# Side-chain mutations in a minibinder against an HTH CENPB-type protein

A largely helical surface that mixes nonpolar patches with charges of both signs poses a chemical problem: a binder must cover the former without burying the latter unpaired. Such a site was addressed here on an HTH CENPB-type domain-containing protein from Glomeromycetes, using an 83-residue minibinder. All structures and binding outcomes were computer predictions, not measurements.

Target sequence: MSTNIISESKRIIPEIKTLLECMFHTGIANPRQKMSAQEMREELLLRESRGEINIDDIPKESTIANWITTFSRKWKQSMALRNIEEAEKE

Starting binder: SKFIIRVLKDILRKHKGIKESRIRTIKKYIKEEDLDELYKYLVKAIKEEKGKNPYLIPMGLVIARLYRGEEAADELSNAVYNN

Predicted starting complex, target first:
Amino acid sequence: MSTNIISESKRIIPEIKTLLECMFHTGIANPRQKMSAQEMREELLLRESRGEINIDDIPKESTIANWITTFSRKWKQSMALRNIEEAEKE
Amino acid sequence: SKFIIRVLKDILRKHKGIKESRIRTIKKYIKEEDLDELYKYLVKAIKEEKGKNPYLIPMGLVIARLYRGEEAADELSNAVYNN
């Protein structure tokens, strides 16, 4: 699996991936507002009800949960590295 | 497109901790729908804050992924995670 190429299967289209990223970063900025996979899917359904996205593009909850786990791991790794770099400047 | 602008407005409405001068600049570019200049501004702002501002990052990613393409989104993500 390429790290820079997203499969063209029906996993997550760019519009949905962007919305998931936005919701994920809301939880980084304010942990009290961290959203579960269920809450993220409910938000996607709300946007679909407003005509912003198509129901066929909304991933299953389990797909979103896996995405959150993967993305969270990458983010934590990046923040850990950045903290090490800041300590070395002293 | 209208989807990009709507998502940007939603992020901006929910933000906390972005400097007011940046908010004013971002709102100006959103009103003008000048996504090229907004993206340049956001990339610069993200770098100036050393990738530590989680409110600017999703705005940049929205434009990178949906307006510029997946390759631009990967570049921005790598810059945030590796810098």
């Amino acid at each position: 699996m390429s790290t820079n190429i997203i499969s063209e299967s029906k996993r997550i289209i760019p519009e949905i991936k962007t919305l998931l990223e936005c919701m994920f970063h809301t939880g980084i900025a304010n942990p009290r507002q961290k959203m579960s996979a269920q809450e993220m899917r409910e938000e996607l359904l709300l946007r679909e009800s407003r005509g912003e996205i198509n129901i066929d593009d909304i991933p299953k909850e389990s797909t979103i949960a896996n995405w959150i786990t993967t993305f969270s791991r990458k983010w934590k790794q990046s923040m850990a590295l950045r903290n090490i770099e800041e300590a070395e400047k002293e | 497109s209208k989807f990009i602008i709507r998502v940007l407005k939603d992020i901006l409405r929910k933000h906390k901790g972005i400097k007011e001068s940046r908010i004013r600049t971002i709102k100006k570019y959103i009103k003008e729908e000048d996504l090229d200049e907004l993206y340049k501004y956001l990339v610069k702002a993200i770098k100036e804050e050393k990738g530590k501002n989680p409110y600017l990052i999703p705005m940049g990613l929205v434009i990178a992924r949906l307006y510029r393409g997946e390759e631009a989104a990967d570049e921005l993500s790598n810059a945030v995670y590796n810098n």

The starting binder laid its fourth helix along the target from Pro14 to Ala29. Its first helix formed salt bridges to target Arg47 and Glu52, and its C-terminal end reached target Trp75, Ser78 and Arg82. Each step mutated the running best, initially this design.

## F3M, R65E and Y81V

This variant was predicted to be far less able to bind, and no reliable complex emerged. Binder Phe3 had rested against target Glu15, Leu19 and Ile53, Arg65 had paired with target Glu21, and Tyr81 had covered target Phe71 and Trp75. Glutamate at 65 plausibly turned attraction into repulsion, although two aromatic rings disappeared simultaneously.

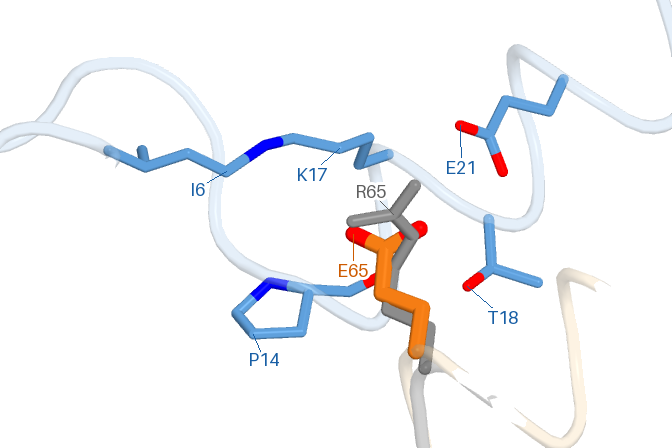
R65E on the earlier pose near target Pro14, Lys17 and Glu21, with the old side chain gray, the new orange and target residues blue. The close-ups each come from a single predicted structure, whose polar contacts are dashed; the discussion ignores those that don't recur across predictions.

## K16S, L61K and Y81P

Predicted binding deteriorated relative to the running best, and the binder shifted. Its Lys61, replacing a peripheral leucine, formed a salt bridge with target Glu21, while Ser16 gave up a marginal contact with target Asn30. Pro81 retained neither the tyrosine's aromatic contacts nor its backbone hydrogen bond to target Ser78, losses that may have outweighed the new ion pair.

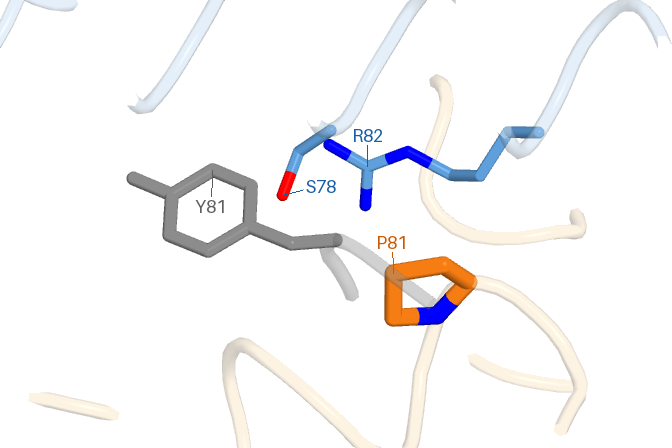
Y81P near target Ser78 and Arg82, with the old binder laid onto the new pose.

## I30L, P54E and L61K

This step brought a large loss of predicted affinity, leaving the binder's placement uncertain. Binder Ile30 had no persistent target contact and Leu61 very little, whereas Pro54 had sat against target Ile28 and Ala29. A carboxylate probably suited that nonpolar patch poorly, though its effect was not isolated.

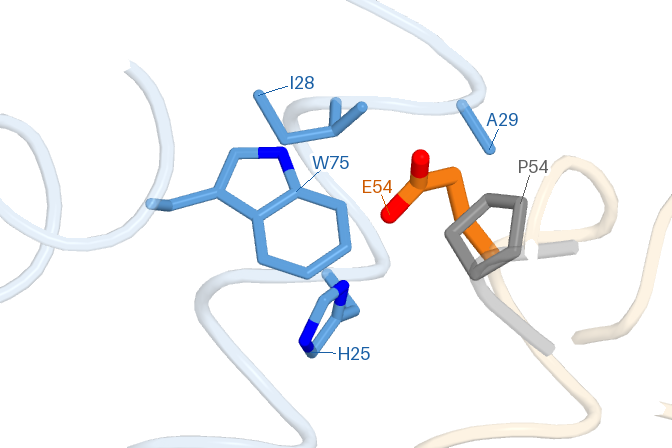
P54E near target His25, Ile28, Ala29 and Trp75.

## Y55I, R65E and Y81I

These mutations were expected to leave the binder far less able to bind, with no dependable docking. They removed the binder rings lying against target Ala29 and Trp75 and again reversed the charge facing target Glu21. Isoleucine is hydrophobic but may not reproduce a ring's broad, flat surface.

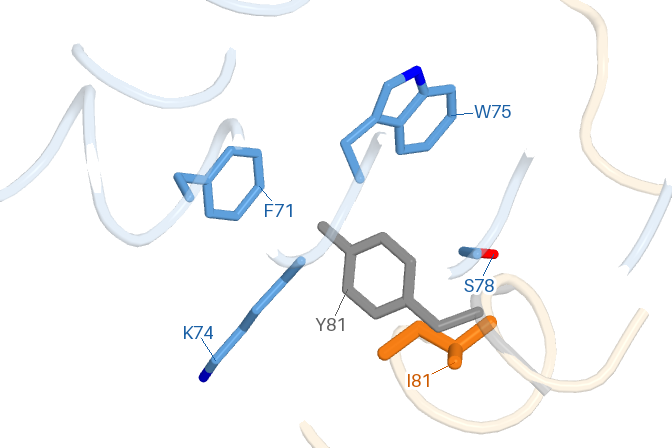
Y81I on the earlier pose near target Phe71, Lys74, Trp75 and Ser78.

## L61A, R65K and Y81A

Modelled binding fell steeply below the running best, and the complex was poorly defined. Lysine preserved the charge at binder position 65, but lacks arginine's reach and planar hydrogen-bonding group, which may matter at target Glu21. The alanines also stripped away nonpolar surface, notably beside target Trp75, so lysine alone could not be blamed.

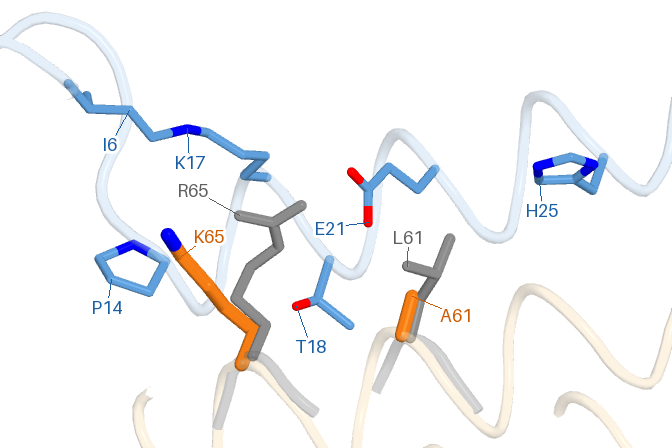
R65K and L61A on the earlier pose near target Lys17, Glu21 and His25.

## P54I, P58M and Y81F

This variant gained predicted affinity and became the running best. In the binder's fourth helix, Ile54 met target His25 instead of Ile28 and Ala29, while Met58 maintained the proline's contacts with target Cys22 and His25. Binder Phe81 lay against target Trp75, Ser78 and Met79, and Glu70 gained a salt bridge to target Lys17. Removing two prolines may have regularized the helix, and phenylalanine may have suited its largely nonpolar neighbours, but the contributions were inseparable.

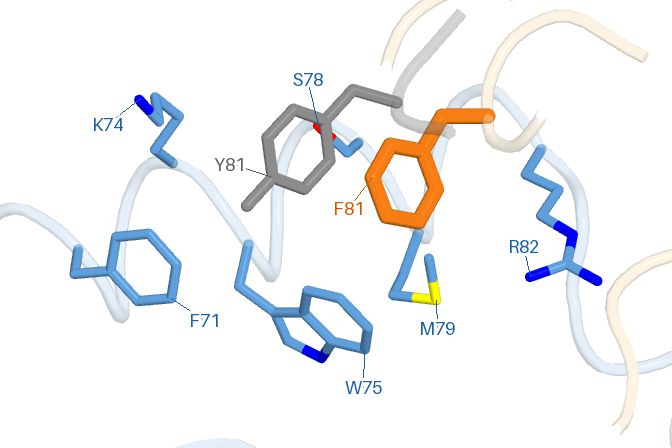
Y81F near target Phe71, Trp75, Ser78 and Met79.

## G51D and F81M

The binder carrying these mutations was predicted to be less able to bind. Its Met81 still touched target Trp75 and Ser78 but no longer Met79. The backbone hydrogen bonds from binder positions 50 and 51 to target Arg82 both vanished, perhaps because the loop depended on glycine's conformational freedom.

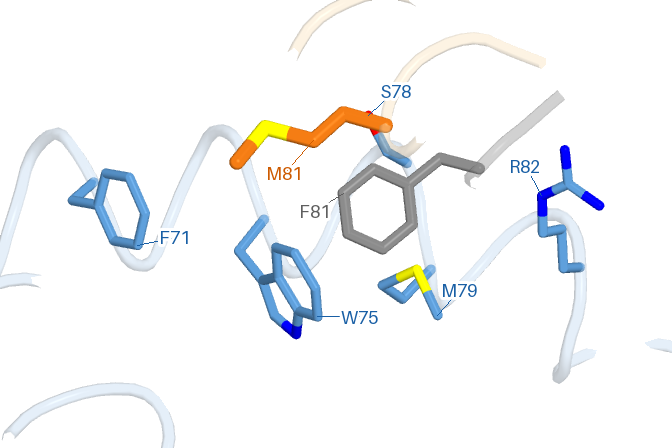
F81M near target Trp75, Ser78, Met79 and Arg82.

## I11L, E70D and F81K

Computed binding declined against the running best. Binder Leu11 lost the isoleucine's contact with target Cys22, and the shorter Asp70 only grazed target Lys17, its former salt-bridge partner. Binder Lys81 kept the phenylalanine's neighbours and hydrogen-bonded to target Ser78, but the loop again released target Arg82. Several small losses may have accumulated.

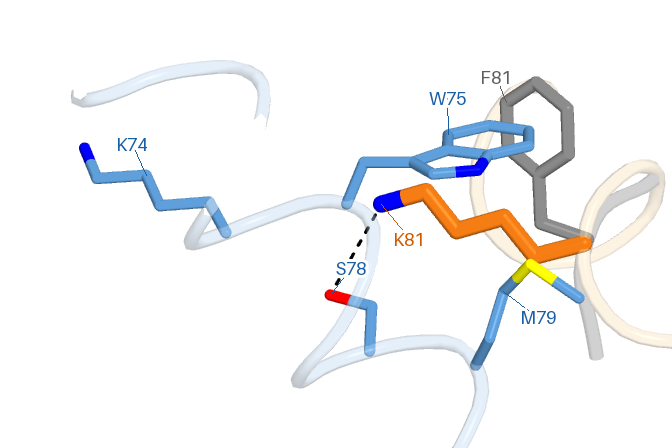
F81K near target Trp75, Ser78 and Met79, with the old binder laid onto the new pose.

## I11F and K16L

Predicted affinity dropped sharply. Binder Phe11 still touched target Cys22, and Leu16 lost only a faint contact with target Asn30. These contacts did not explain so large a decline.

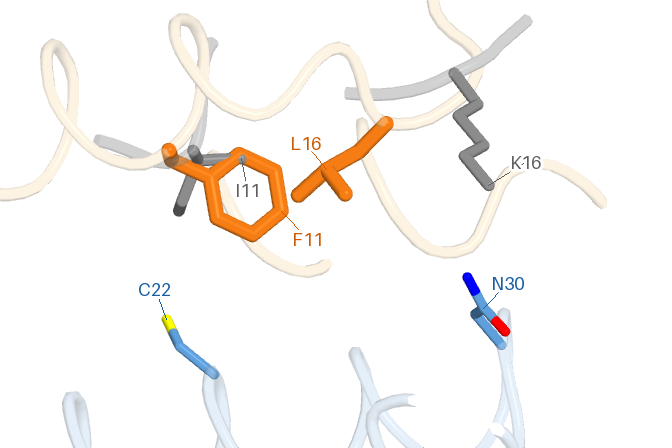
I11F and K16L near target Cys22 and Asn30.

## F3G, D10E and Y55M

This combination was predicted to leave the binder far less able to bind, and its position was unresolved. Glycine erased the binder ring that had covered target Leu19 and Ile53 and may have loosened the first helix. The other mutations lengthened the acid paired with target Arg47 and replaced the ring over target Ala29.

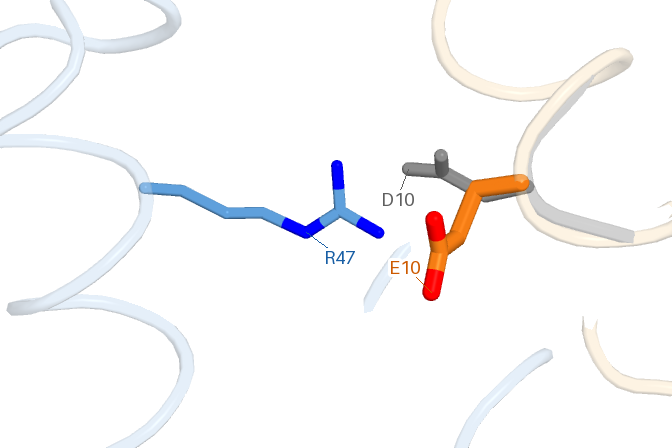
D10E on the earlier pose near target Arg47.

## Y55H and F81Y

Predicted binding worsened compared with the running best. Binder His55 scarcely reached target Ala29, and Tyr81 lost its hold on target Trp75 and Met79, merely brushing Ser78 and Arg82. Both rings were more polar than their predecessors, which may have disfavored close contact.

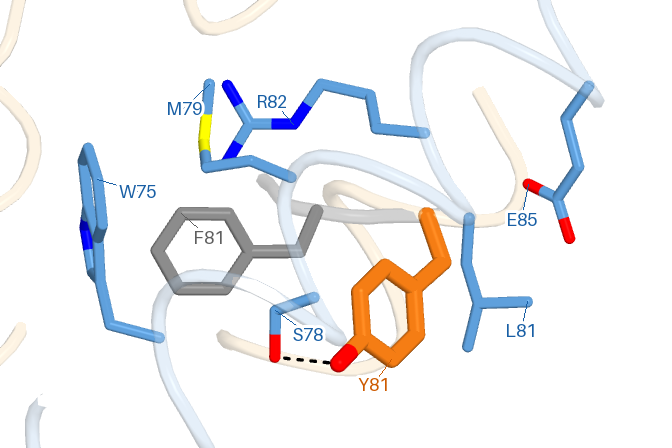
F81Y near target Trp75, Ser78, Met79 and Arg82.

## Y39F, V43I and F81Y

The outcome was a loss of predicted affinity. Binder positions 39 and 43, in the third helix, stayed clear of the target. Tyr81 touched target Trp75 and Ser78 but not Met79, and binder Lys50 lost its backbone bond to target Arg82. Two declines sharing F81Y suggested that the hydroxyl was unhelpful, without proving it.

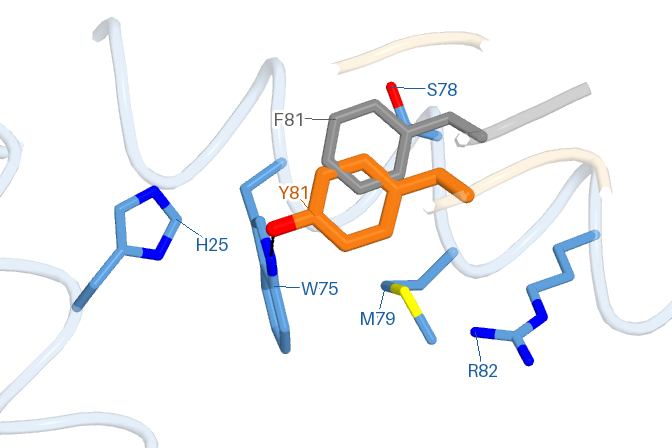
F81Y near target His25, Trp75, Ser78 and Met79.

## A73Y and V80A

This pair was predicted to leave the binder better able to bind, and the variant became the running best. In the fifth helix, Tyr73 reached target Glu21, which alanine had not, lying against it and forming a hydrogen bond. Binder Ala80 made a backbone hydrogen bond to target Arg82, where valine had been only in glancing contact. These gains apparently outweighed the loss of binder Glu70's bridge to target Lys17. Binder Phe81 meanwhile exchanged target Ser78 and Met79 for His25.

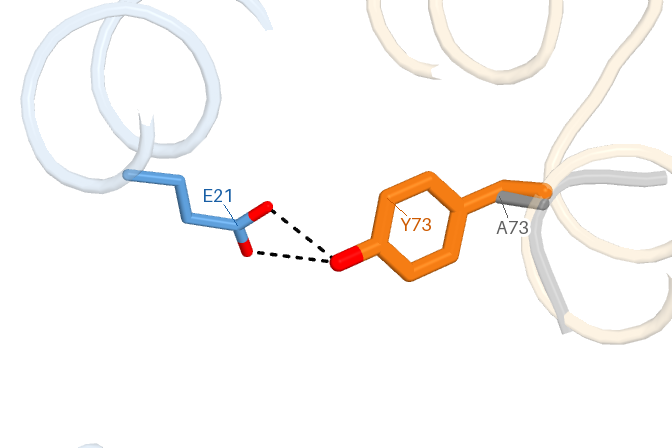
A73Y beside target Glu21.

## K50M and R65L

Modelled binding deteriorated severely against the running best, with no trustworthy arrangement of the chains. Leucine at binder position 65 could not pair with target Glu21 as arginine had. Binder Lys50 had bonded to target Arg82 through its backbone, which methionine retains, making R65L the likelier cause.

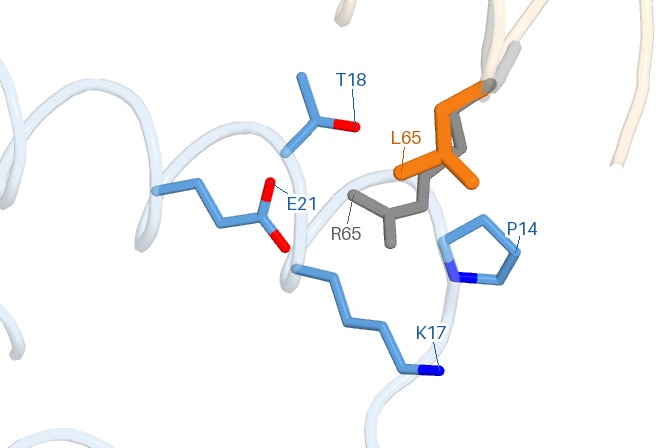
R65L on the earlier pose near target Pro14, Lys17, Thr18 and Glu21.

## F3K and G51W

A large predicted affinity loss followed, and the binding mode became indeterminate. Binder Lys3 introduced a charge where phenylalanine had met target Leu19 and Ile53, albeit also near target Glu15. Binder Trp51 placed a bulky ring in the loop skirting target Arg82. Either could have disrupted the fit.

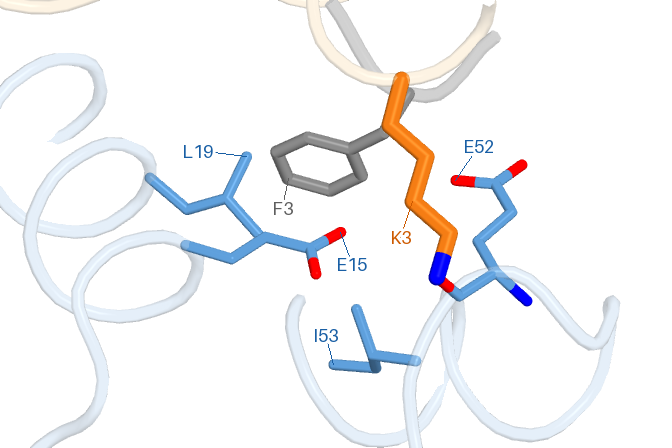
F3K near target Glu15, Leu19, Glu52 and Ile53.

## D10E and F81Q

This variant was expected to bind about as well as the running best, which was retained. Binder Glu10 preserved the salt bridge to target Arg47, though close to the like-charged target Glu52. Binder Gln81 left target His25 but kept Trp75 and gained a backbone hydrogen bond to Ser78, perhaps offsetting contacts lost elsewhere. A ring was thus not indispensable at 81.

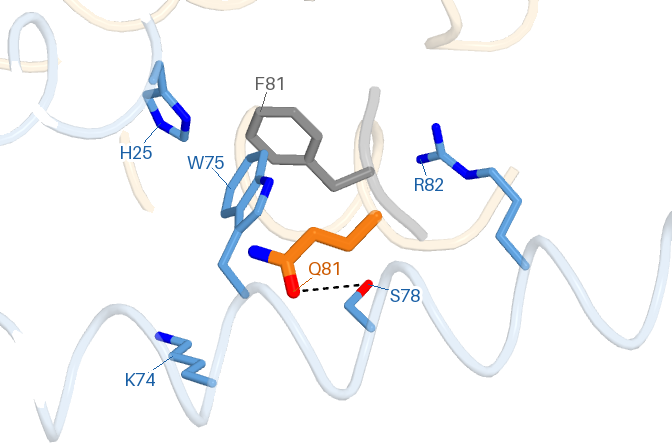
F81Q near target His25, Trp75 and Ser78.

## The resulting design

The best design carried P54I, P58M, A73Y, V80A and Y81F. It was predicted to bind far better than the starting design, through a confidently modelled interface.

Final binder: SKFIIRVLKDILRKHKGIKESRIRTIKKYIKEEDLDELYKYLVKAIKEEKGKNIYLIMMGLVIARLYRGEEAYDELSNAAFNN

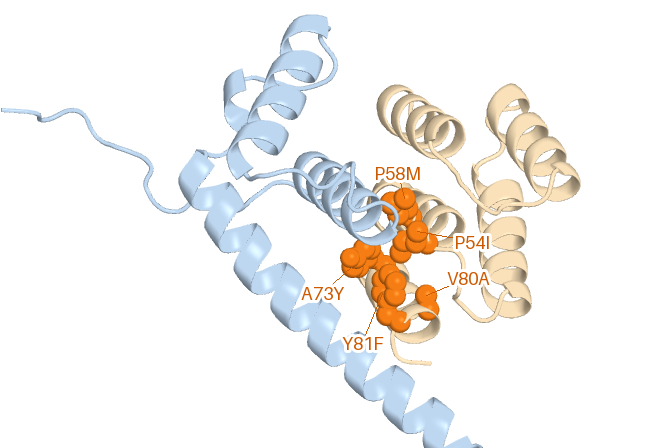
The final complex, with the target pale blue, the binder pale orange and side chains that differ from the start as orange spheres.

## What the predictions favored

The predictions favored a nonpolar fourth helix: binder Ile54, Met58, Val62 and Leu66 covering target His25, Cys22, Thr18 and Pro14, with Tyr55 over target Ala29. Target Glu21 was best served by binder Arg65's salt bridge together with Tyr73's hydrogen bond. In the first helix, they favored Phe3 against target Leu19 and Ile53, Ile11 against target Cys22, and an acid at 10 facing target Arg47. Target Trp75 suited phenylalanine at binder position 81, with glutamine tolerated, while target Arg82 took backbone hydrogen bonds from binder positions 50 and 80.

Replacing binder Arg65 or Phe3 appeared riskiest, since every such variant lost a reliable pose. The predictions also discouraged an acid at 54, small side chains or proline at 81, and substitution of Tyr55 or Gly51. Because no mutation was tried alone, these preferences remained inferences from combinations.